A single phenylalanine was the only aromatic residue in the site examined on the Fido domain-containing protein of Corallococcus. It sat on a helix bearing both aliphatic and acidic side chains, and shared the site with an arginine-proline-glycine loop. Every effect on binding described here, like every structure, was computed rather than measured.

Target sequence: MSAEQQPYDRFCSLTRLQALHAMGIAAHGGTVGVRDALCPGATLGAAWSAEEYNARPGAVPGLMFAVYLLFYFATKQCFVDGNKRIAWLAMSEVLAGMGLEVDASDDEAEALVMAIASNRFKDVEPVFLWVVEHLSELAAP

Starting minibinder, 64 residues: MLTVISARIYVKVLKLALKLLRKEGASSEELDEFFDAAREVRDEIAKNPKNAESLKGIDEILAQ

This is the structural model for those sequences.
């Protein structure tokens, strides 16, 4: 079976996503594994389709993808455990590759992810506005 | 017509986009496309008089 390259791989590949999930489980506990083997890849694809649908001149490439990863992974329950954590980590991975971070406390981040997971938002726009409001540049190494 | 909050967010996104374009060595064509998009956003911001602060911010971007 040949490996397929995806347009979003430069931001977050399926392999990288699975590694981030495993790292989160190793660091914070929980049962490894996926509930649906196709769910993580389909979710990456859905988030990328949303990026492409919203593409405009002057946009920051990858930003909508990052926010949709947070939104979709927090709600879709692809994994046995760590769904809220991988949602935040996946968004953060994409932003970090762009030199950006969300400047928020752990409590603020948890509150947002809990609200998303509880279906408090009808669509992504409030989440997008919140994320952009808290964006800052990562410090140079 | 953009709300005050939405206009402020768009100005922040445009500032970040310009910084990233410069860091990546964007071509003159890419910068021209960016500034064309920024002028369109400015026109939309200007439609709502409550966006005076954001209008100032977008004008600062356009002066670069």
């Amino acid at each position: 079976m040949s490996a397929e390259q995806q347009p979003y791989d430069r931001f977050c590949s399926l392999t990288r996503l699975q590694a981030l999930h495993a790292m989160g489980i190793a660091a914070h506990g929980g049962t490894v594994g996926v509930r649906d083997a196709l769910c993580p890849g389909a979710t990456l694809g859905a988030a990328w389709s949303a990026e492409e649908y919203n593409a405009r001149p002057g946009a920051v490439p990858g930003l909508m993808f990052a926010v949709y990863l947070l939104f979709y992974f927090a709600t879709k329950q692809c994994f046995v455990d760590g769904n809220k954590r991988i949602a935040w980590l996946a968004m953060s991975e994409v932003l970090a590759g762009m030199g950006l971070e969300v400047d928020a406390s752990d409590d603020e981040a948890e509150a947002l992810v809990m609200a998303i997971a509880s279906n408090r938002f009808k669509d992504v726009e409030p989440v997008f506005l919140w994320v952009v409001e808290h964006l800052s540049e990562l410090a140079a190494p | 017509m953009l709300t005050v909050i939405s206009a402020r967010i768009y100005v922040k996104v445009l500032k970040l986009a310009l910084k990233l374009l410069r860091k990546e060595g964007a071509s003159s064509e890419e910068l021209d496309e960016f500034f064309d998009a920024a002028r369109e956003v400015r026109d939309e911001i200007a439609k709502n008089p409550k966006n005076a602060e954001s209008l100032k911010g977008i004008d600062e971007i356009l002066a670069q």

The starting design, which had no reliable placement on the target, was the first baseline. Substitutions always refer to the binder.

Lys12→Leu with Leu16→Asn was computed to be unfavorable. The pair removed a charge from one turn of helix 1 and made the next turn more polar. Neither version docked convincingly, so contacts could not explain the loss.

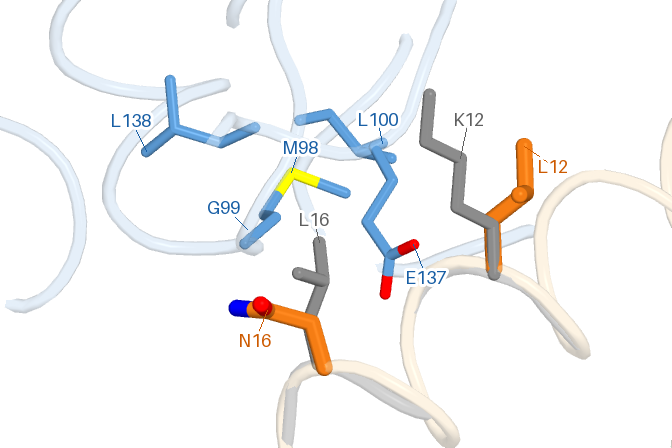
Lys12→Leu and Leu16→Asn near target Met98, Leu100 and Glu137, with the old binder laid onto the new pose, old side chains gray, new ones orange and target residues blue. The close-ups each come from a single predicted structure, whose polar contacts are dashed; the discussion ignores those that don't recur across predictions.

Phe34→His left computed binding about the same. The histidine, on helix 2, lay against target Gly58, but that contact brought no clear advantage, and Phe34 stayed.

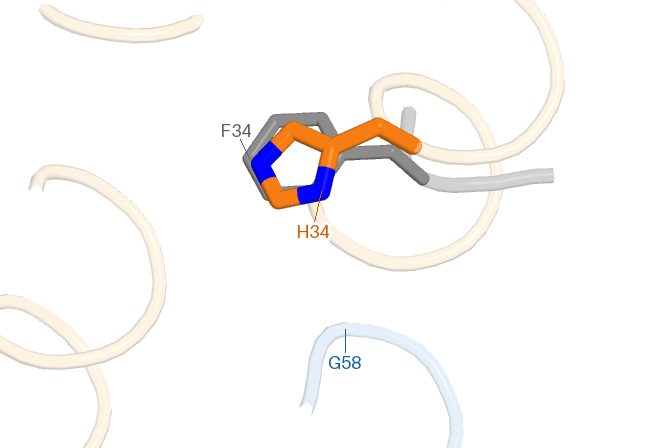
Phe34→His beside target Gly58.

With Ala17→Leu, computed binding went down. Helix 1 gained a bulkier hydrophobic group, but the binder's position remained uncertain, as did the cause.

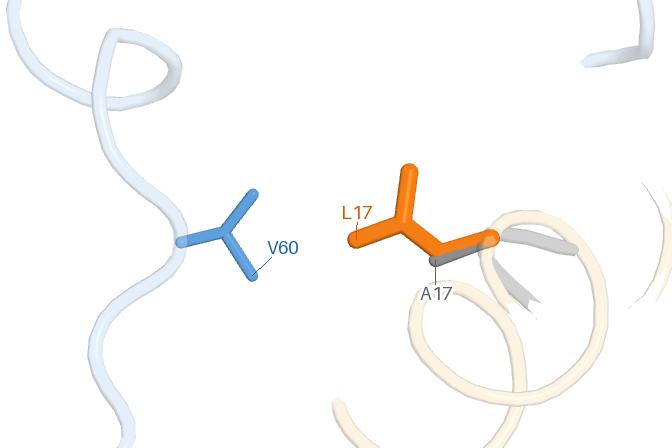
Ala17→Leu near target Val60, with the old binder laid onto the new pose.

Lys23→Arg with Ala37→Ile was far more likely to bind, by the model, and became the baseline. The binder now took a defined position. Arg23, on helix 1, hydrogen-bonded to the backbone of target Met98, while Ile37, on helix 2, rested against target Pro57 and Gly58. Arginine offers a broader array of hydrogen-bond donors than lysine, and isoleucine can cover loop surface beyond alanine's reach. Either or both could have supplied the gain.

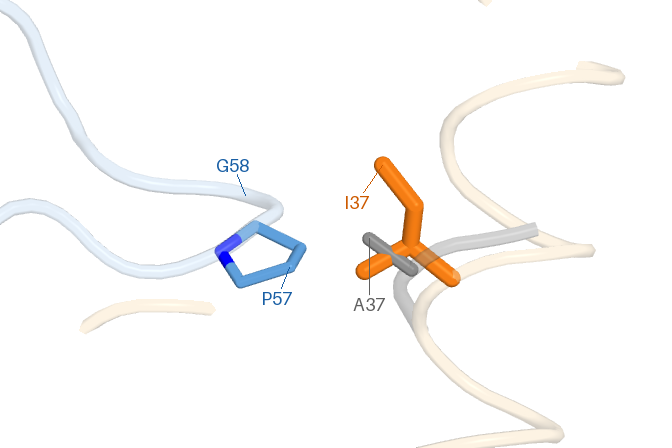
Ala37→Ile beside target Pro57 and Gly58.

Ser6→Asn with Arg8→Lys was superior by the score and was carried forward. On helix 1, Ser6 had hydrogen-bonded to target Glu125, which Asn6 only grazed. Lys8 kept the arginine's contact with target Leu129 but lost its salt bridge to target Glu133. These losses of polar contact did not account for the improvement.

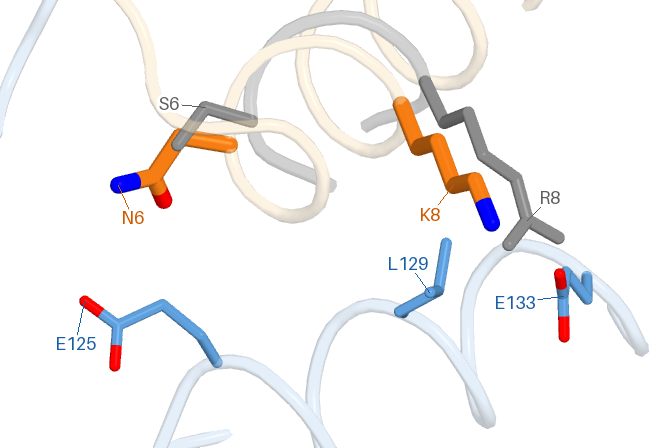
Ser6→Asn and Arg8→Lys with target Glu125, Leu129 and Glu133.

Ile9→Val with Tyr10→Asp sent computed binding sharply down. From helix 1, Ile9 had nestled against target Glu125, Phe128 and Leu129, while Tyr10 lay against target Arg56 and hydrogen-bonded to the backbone of target Pro57. With both side chains shortened, the binder had no dependable placement, perhaps because it buried less nonpolar surface.

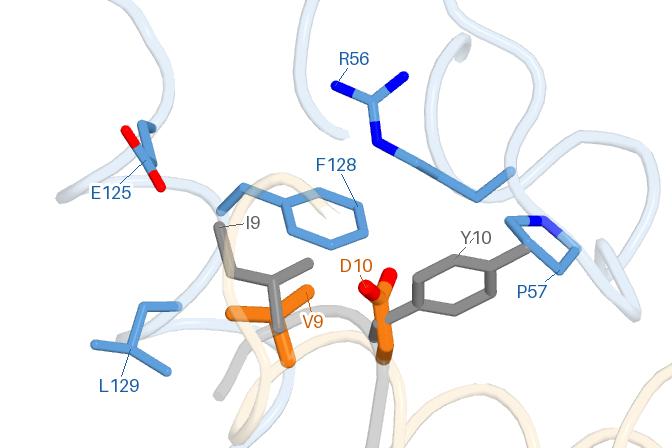
Ile9→Val and Tyr10→Asp with target Arg56, Pro57, Phe128 and Leu129.

Lys12→Gly was computed to be strongly unfavorable. The lysine had lain across target Val132 and Glu133, whereas glycine scarcely reached the valine, and binder Tyr10 also lost its hydrogen bond. Lysine's long hydrocarbon stem probably served as packing surface, and glycine may additionally have loosened helix 1.

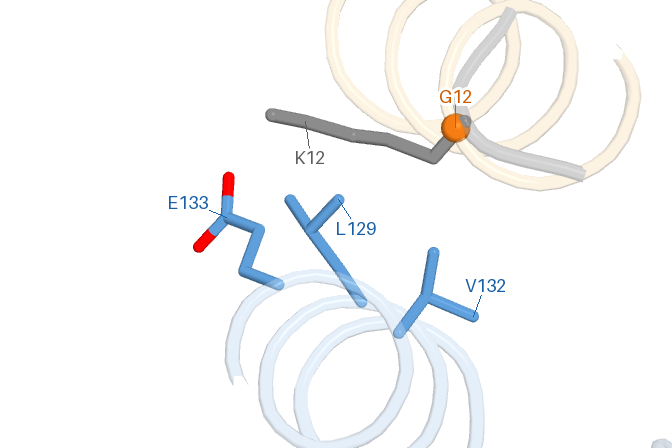
Lys12→Gly with target Leu129, Val132 and Glu133.

Tyr10→Asp with Lys50→Glu was about level by the score and was not kept. Asp10 gave up the tyrosine's hydrogen bond but formed a salt bridge with target Arg56 and touched target Pro57. Binder Asn6 and Ile9 also engaged that arginine and binder Val41 met the proline, while binder Leu14 left target Gly58. Position 50, in a binder loop, made no lasting contact either way. Since aspartate was tolerated here, Val9 became the likelier cause of the earlier decline with Asp10.

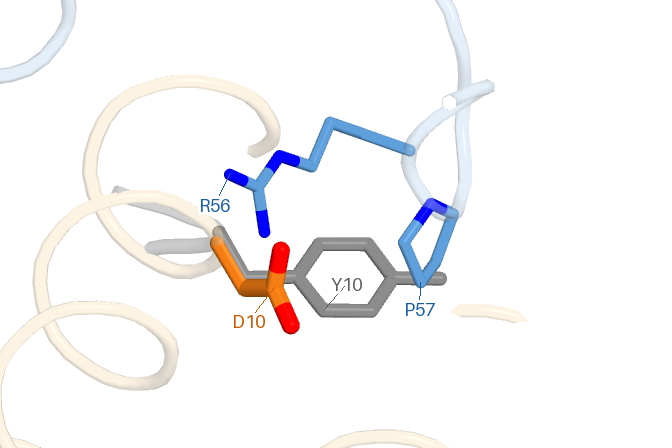
Tyr10→Asp beside target Arg56 and Pro57.

Arg23→Glu made the design far less likely to bind, by the model. In the baseline, arginine both hydrogen-bonded to the backbone of target Met98 and formed a salt bridge with target Glu137. A carboxylate cannot donate that bond and would face a like charge, which plausibly explained why the binder no longer docked reliably.

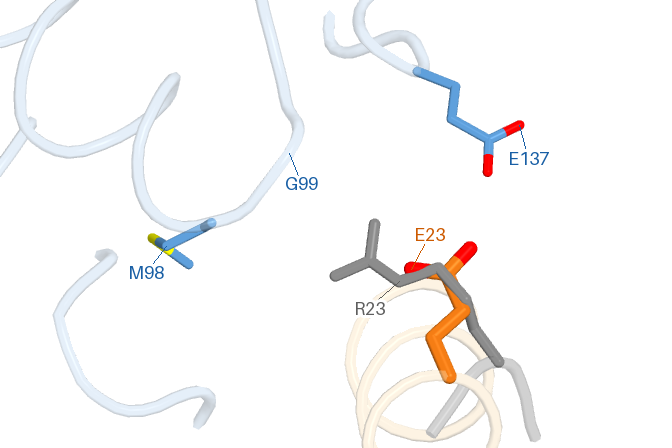
Arg23→Glu with target Met98, Gly99 and Glu137.

Asn6→Glu with Ile58→Val was far inferior by the score, and the binding position became uncertain. Asn6 had brushed target Glu125, so an acid there may have been repelled. Binder Ile58, on helix 3, had no persistent target contact, but shortening it could have disturbed the fold. The two effects were not separated.

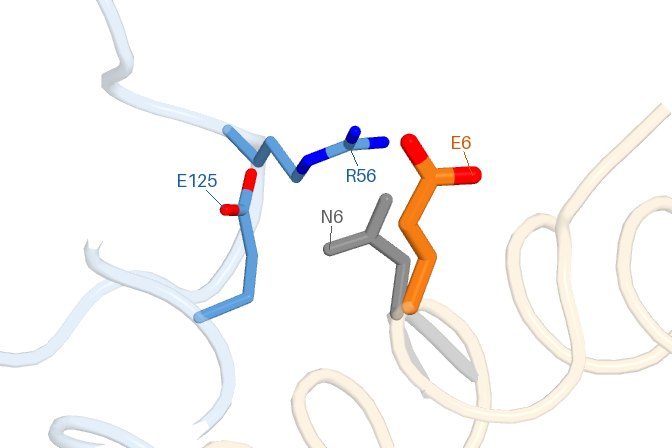
Asn6→Glu near target Arg56 and Glu125, with the variant laid onto the earlier design's pose.

Computed binding fell steeply with Ile5→Phe and Ile9→Val. Ile5 had covered target Glu125, Pro126 and Leu129, one helical turn from where Ile9 met target Phe128. No well-defined complex remained. A bulky ring next to a shortened side chain may have fitted this patch poorly, although neither change was tested alone.

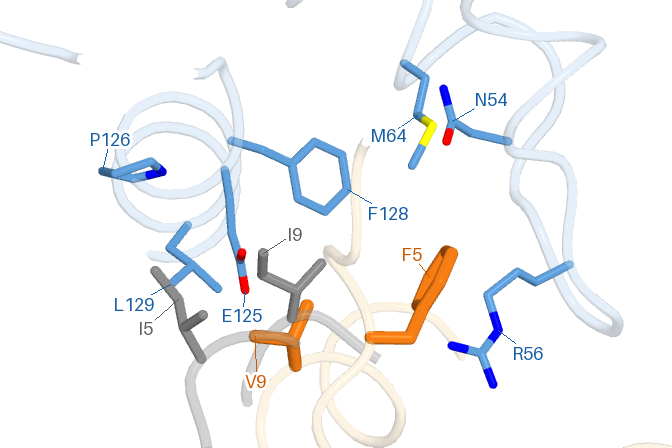
Ile5→Phe and Ile9→Val with target Glu125, Pro126, Phe128 and Leu129.

Arg23→Val was computed to be highly unfavorable. Valine could reproduce neither the hydrogen bond to target Met98 nor the salt bridge to target Glu137, and the binder lost its defined placement. Because a neutral residue also fared badly, the glutamate result probably reflected the loss of arginine's interactions as well as any repulsion.

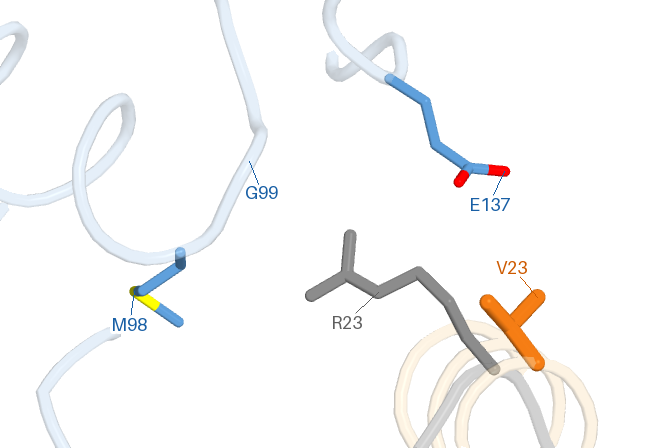
Arg23→Val near target Met98 and Glu137, with the variant laid onto the earlier design's pose.

Ile9→Val with Ile37→Leu was much less likely to bind, by the model. Though conservative, the substitutions altered the residues facing both the target's Phe128 helix and its Pro57–Gly58 loop, and no trustworthy pose emerged. Val9 had now appeared in three large declines, suggesting that one methyl group mattered, but Leu37 may have contributed.

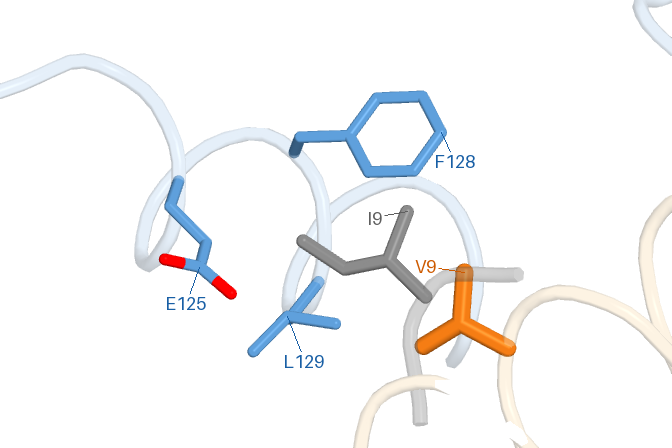
Ile9→Val with target Glu125, Phe128 and Leu129.

With Ala17→Lys, computed binding went up greatly, giving a new baseline. Alanine had only skimmed target Gly58 and Val60. Lysine extended from helix 1 along that valine and hydrogen-bonded to the backbone of target Ala59, and binder Leu20 gained contact with the valine too. A flexible stem ending in a donor apparently suited this loop. Leucine had offered no such donor, although it was tried on a baseline that lacked a settled pose.

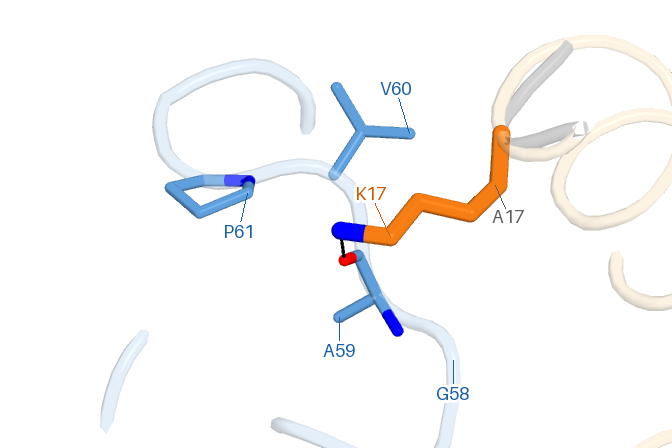
Ala17→Lys with target Gly58, Ala59, Val60 and Pro61.

Leu2→Gln with Lys19→Leu was inferior by the score. Position 2, in the binder's opening loop, lost a glancing contact with target Arg56. Leu19, on helix 1, still lay against target Glu137, but without lysine's complementary charge. Either change might have been responsible.

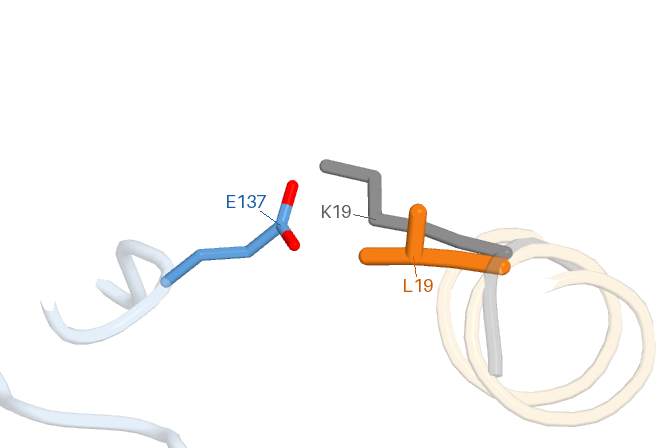
Lys19→Leu beside target Glu137.

Ile9→Met with Tyr10→Met was computed to be very unfavorable. Met9 retained the isoleucine's partners, but Met10 lost the tyrosine's hold on target Arg56 and Pro57. Binder Leu14 and Ile37 both left target Gly58, although binder Lys12 regained target Glu133. The pattern suggested a weakened grip on the target loop, where aspartate had offered a compensating salt bridge and methionine could not. A cost from Met9 remained possible.

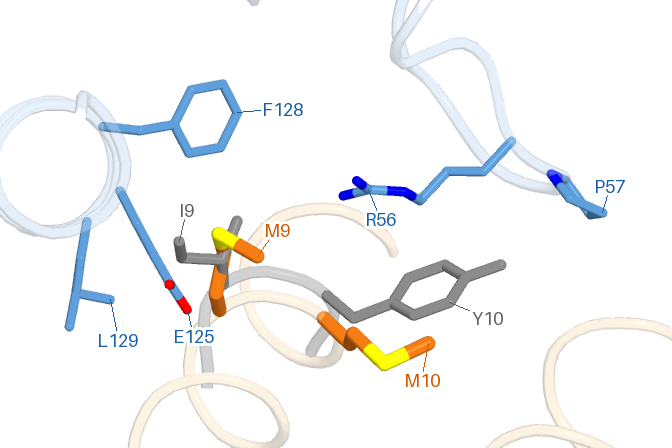
Ile9→Met and Tyr10→Met with target Arg56, Pro57, Phe128 and Leu129.

The best design of the series combined Ser6→Asn, Arg8→Lys, Ala17→Lys, Lys23→Arg and Ala37→Ile. It was far superior to the start by the score, and its interface was predicted with confidence.

Final sequence: MLTVINAKIYVKVLKLKLKLLRREGASSEELDEFFDIAREVRDEIAKNPKNAESLKGIDEILAQ

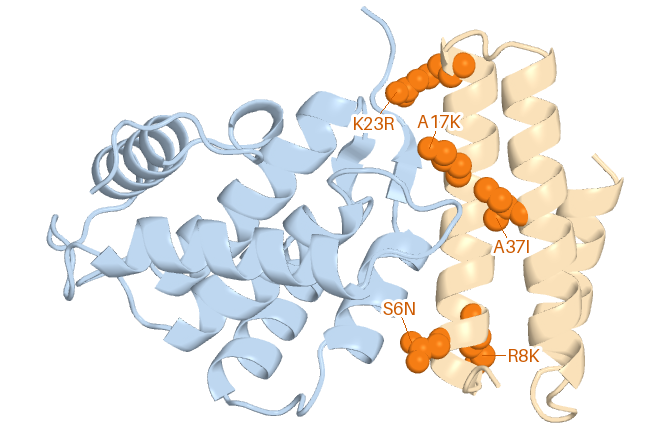
The whole final complex, with the target pale blue, the binder pale orange and side chains that differ from the start as orange spheres.

The predictions favored a binder whose first helix spanned the target's phenylalanine-bearing helix and the nearby loops. Aliphatic side chains carried the packing: binder Ile5, Ile9 and Val13 around target Phe128 and Leu129, binder Leu16 and Leu20 on target Val60, and binder Leu14 and Ile37 at target Gly58. Binder lysines 8, 12 and 19 added contact with target Leu129, Val132 and Glu137, respectively. The target's loop backbone was best met by long hydrogen-bond donors, namely binder Tyr10, Lys17 and Arg23, with the arginine also pairing with target Glu137. Aspartate appeared a tolerable alternative at binder position 10.

The predictions most clearly disfavored glycine at binder position 12 and glutamate or valine at 23. On the weaker evidence of paired substitutions, they also argued against shortening Ile9, placing methionine at 10, or setting an acid at 6 beside target Glu125.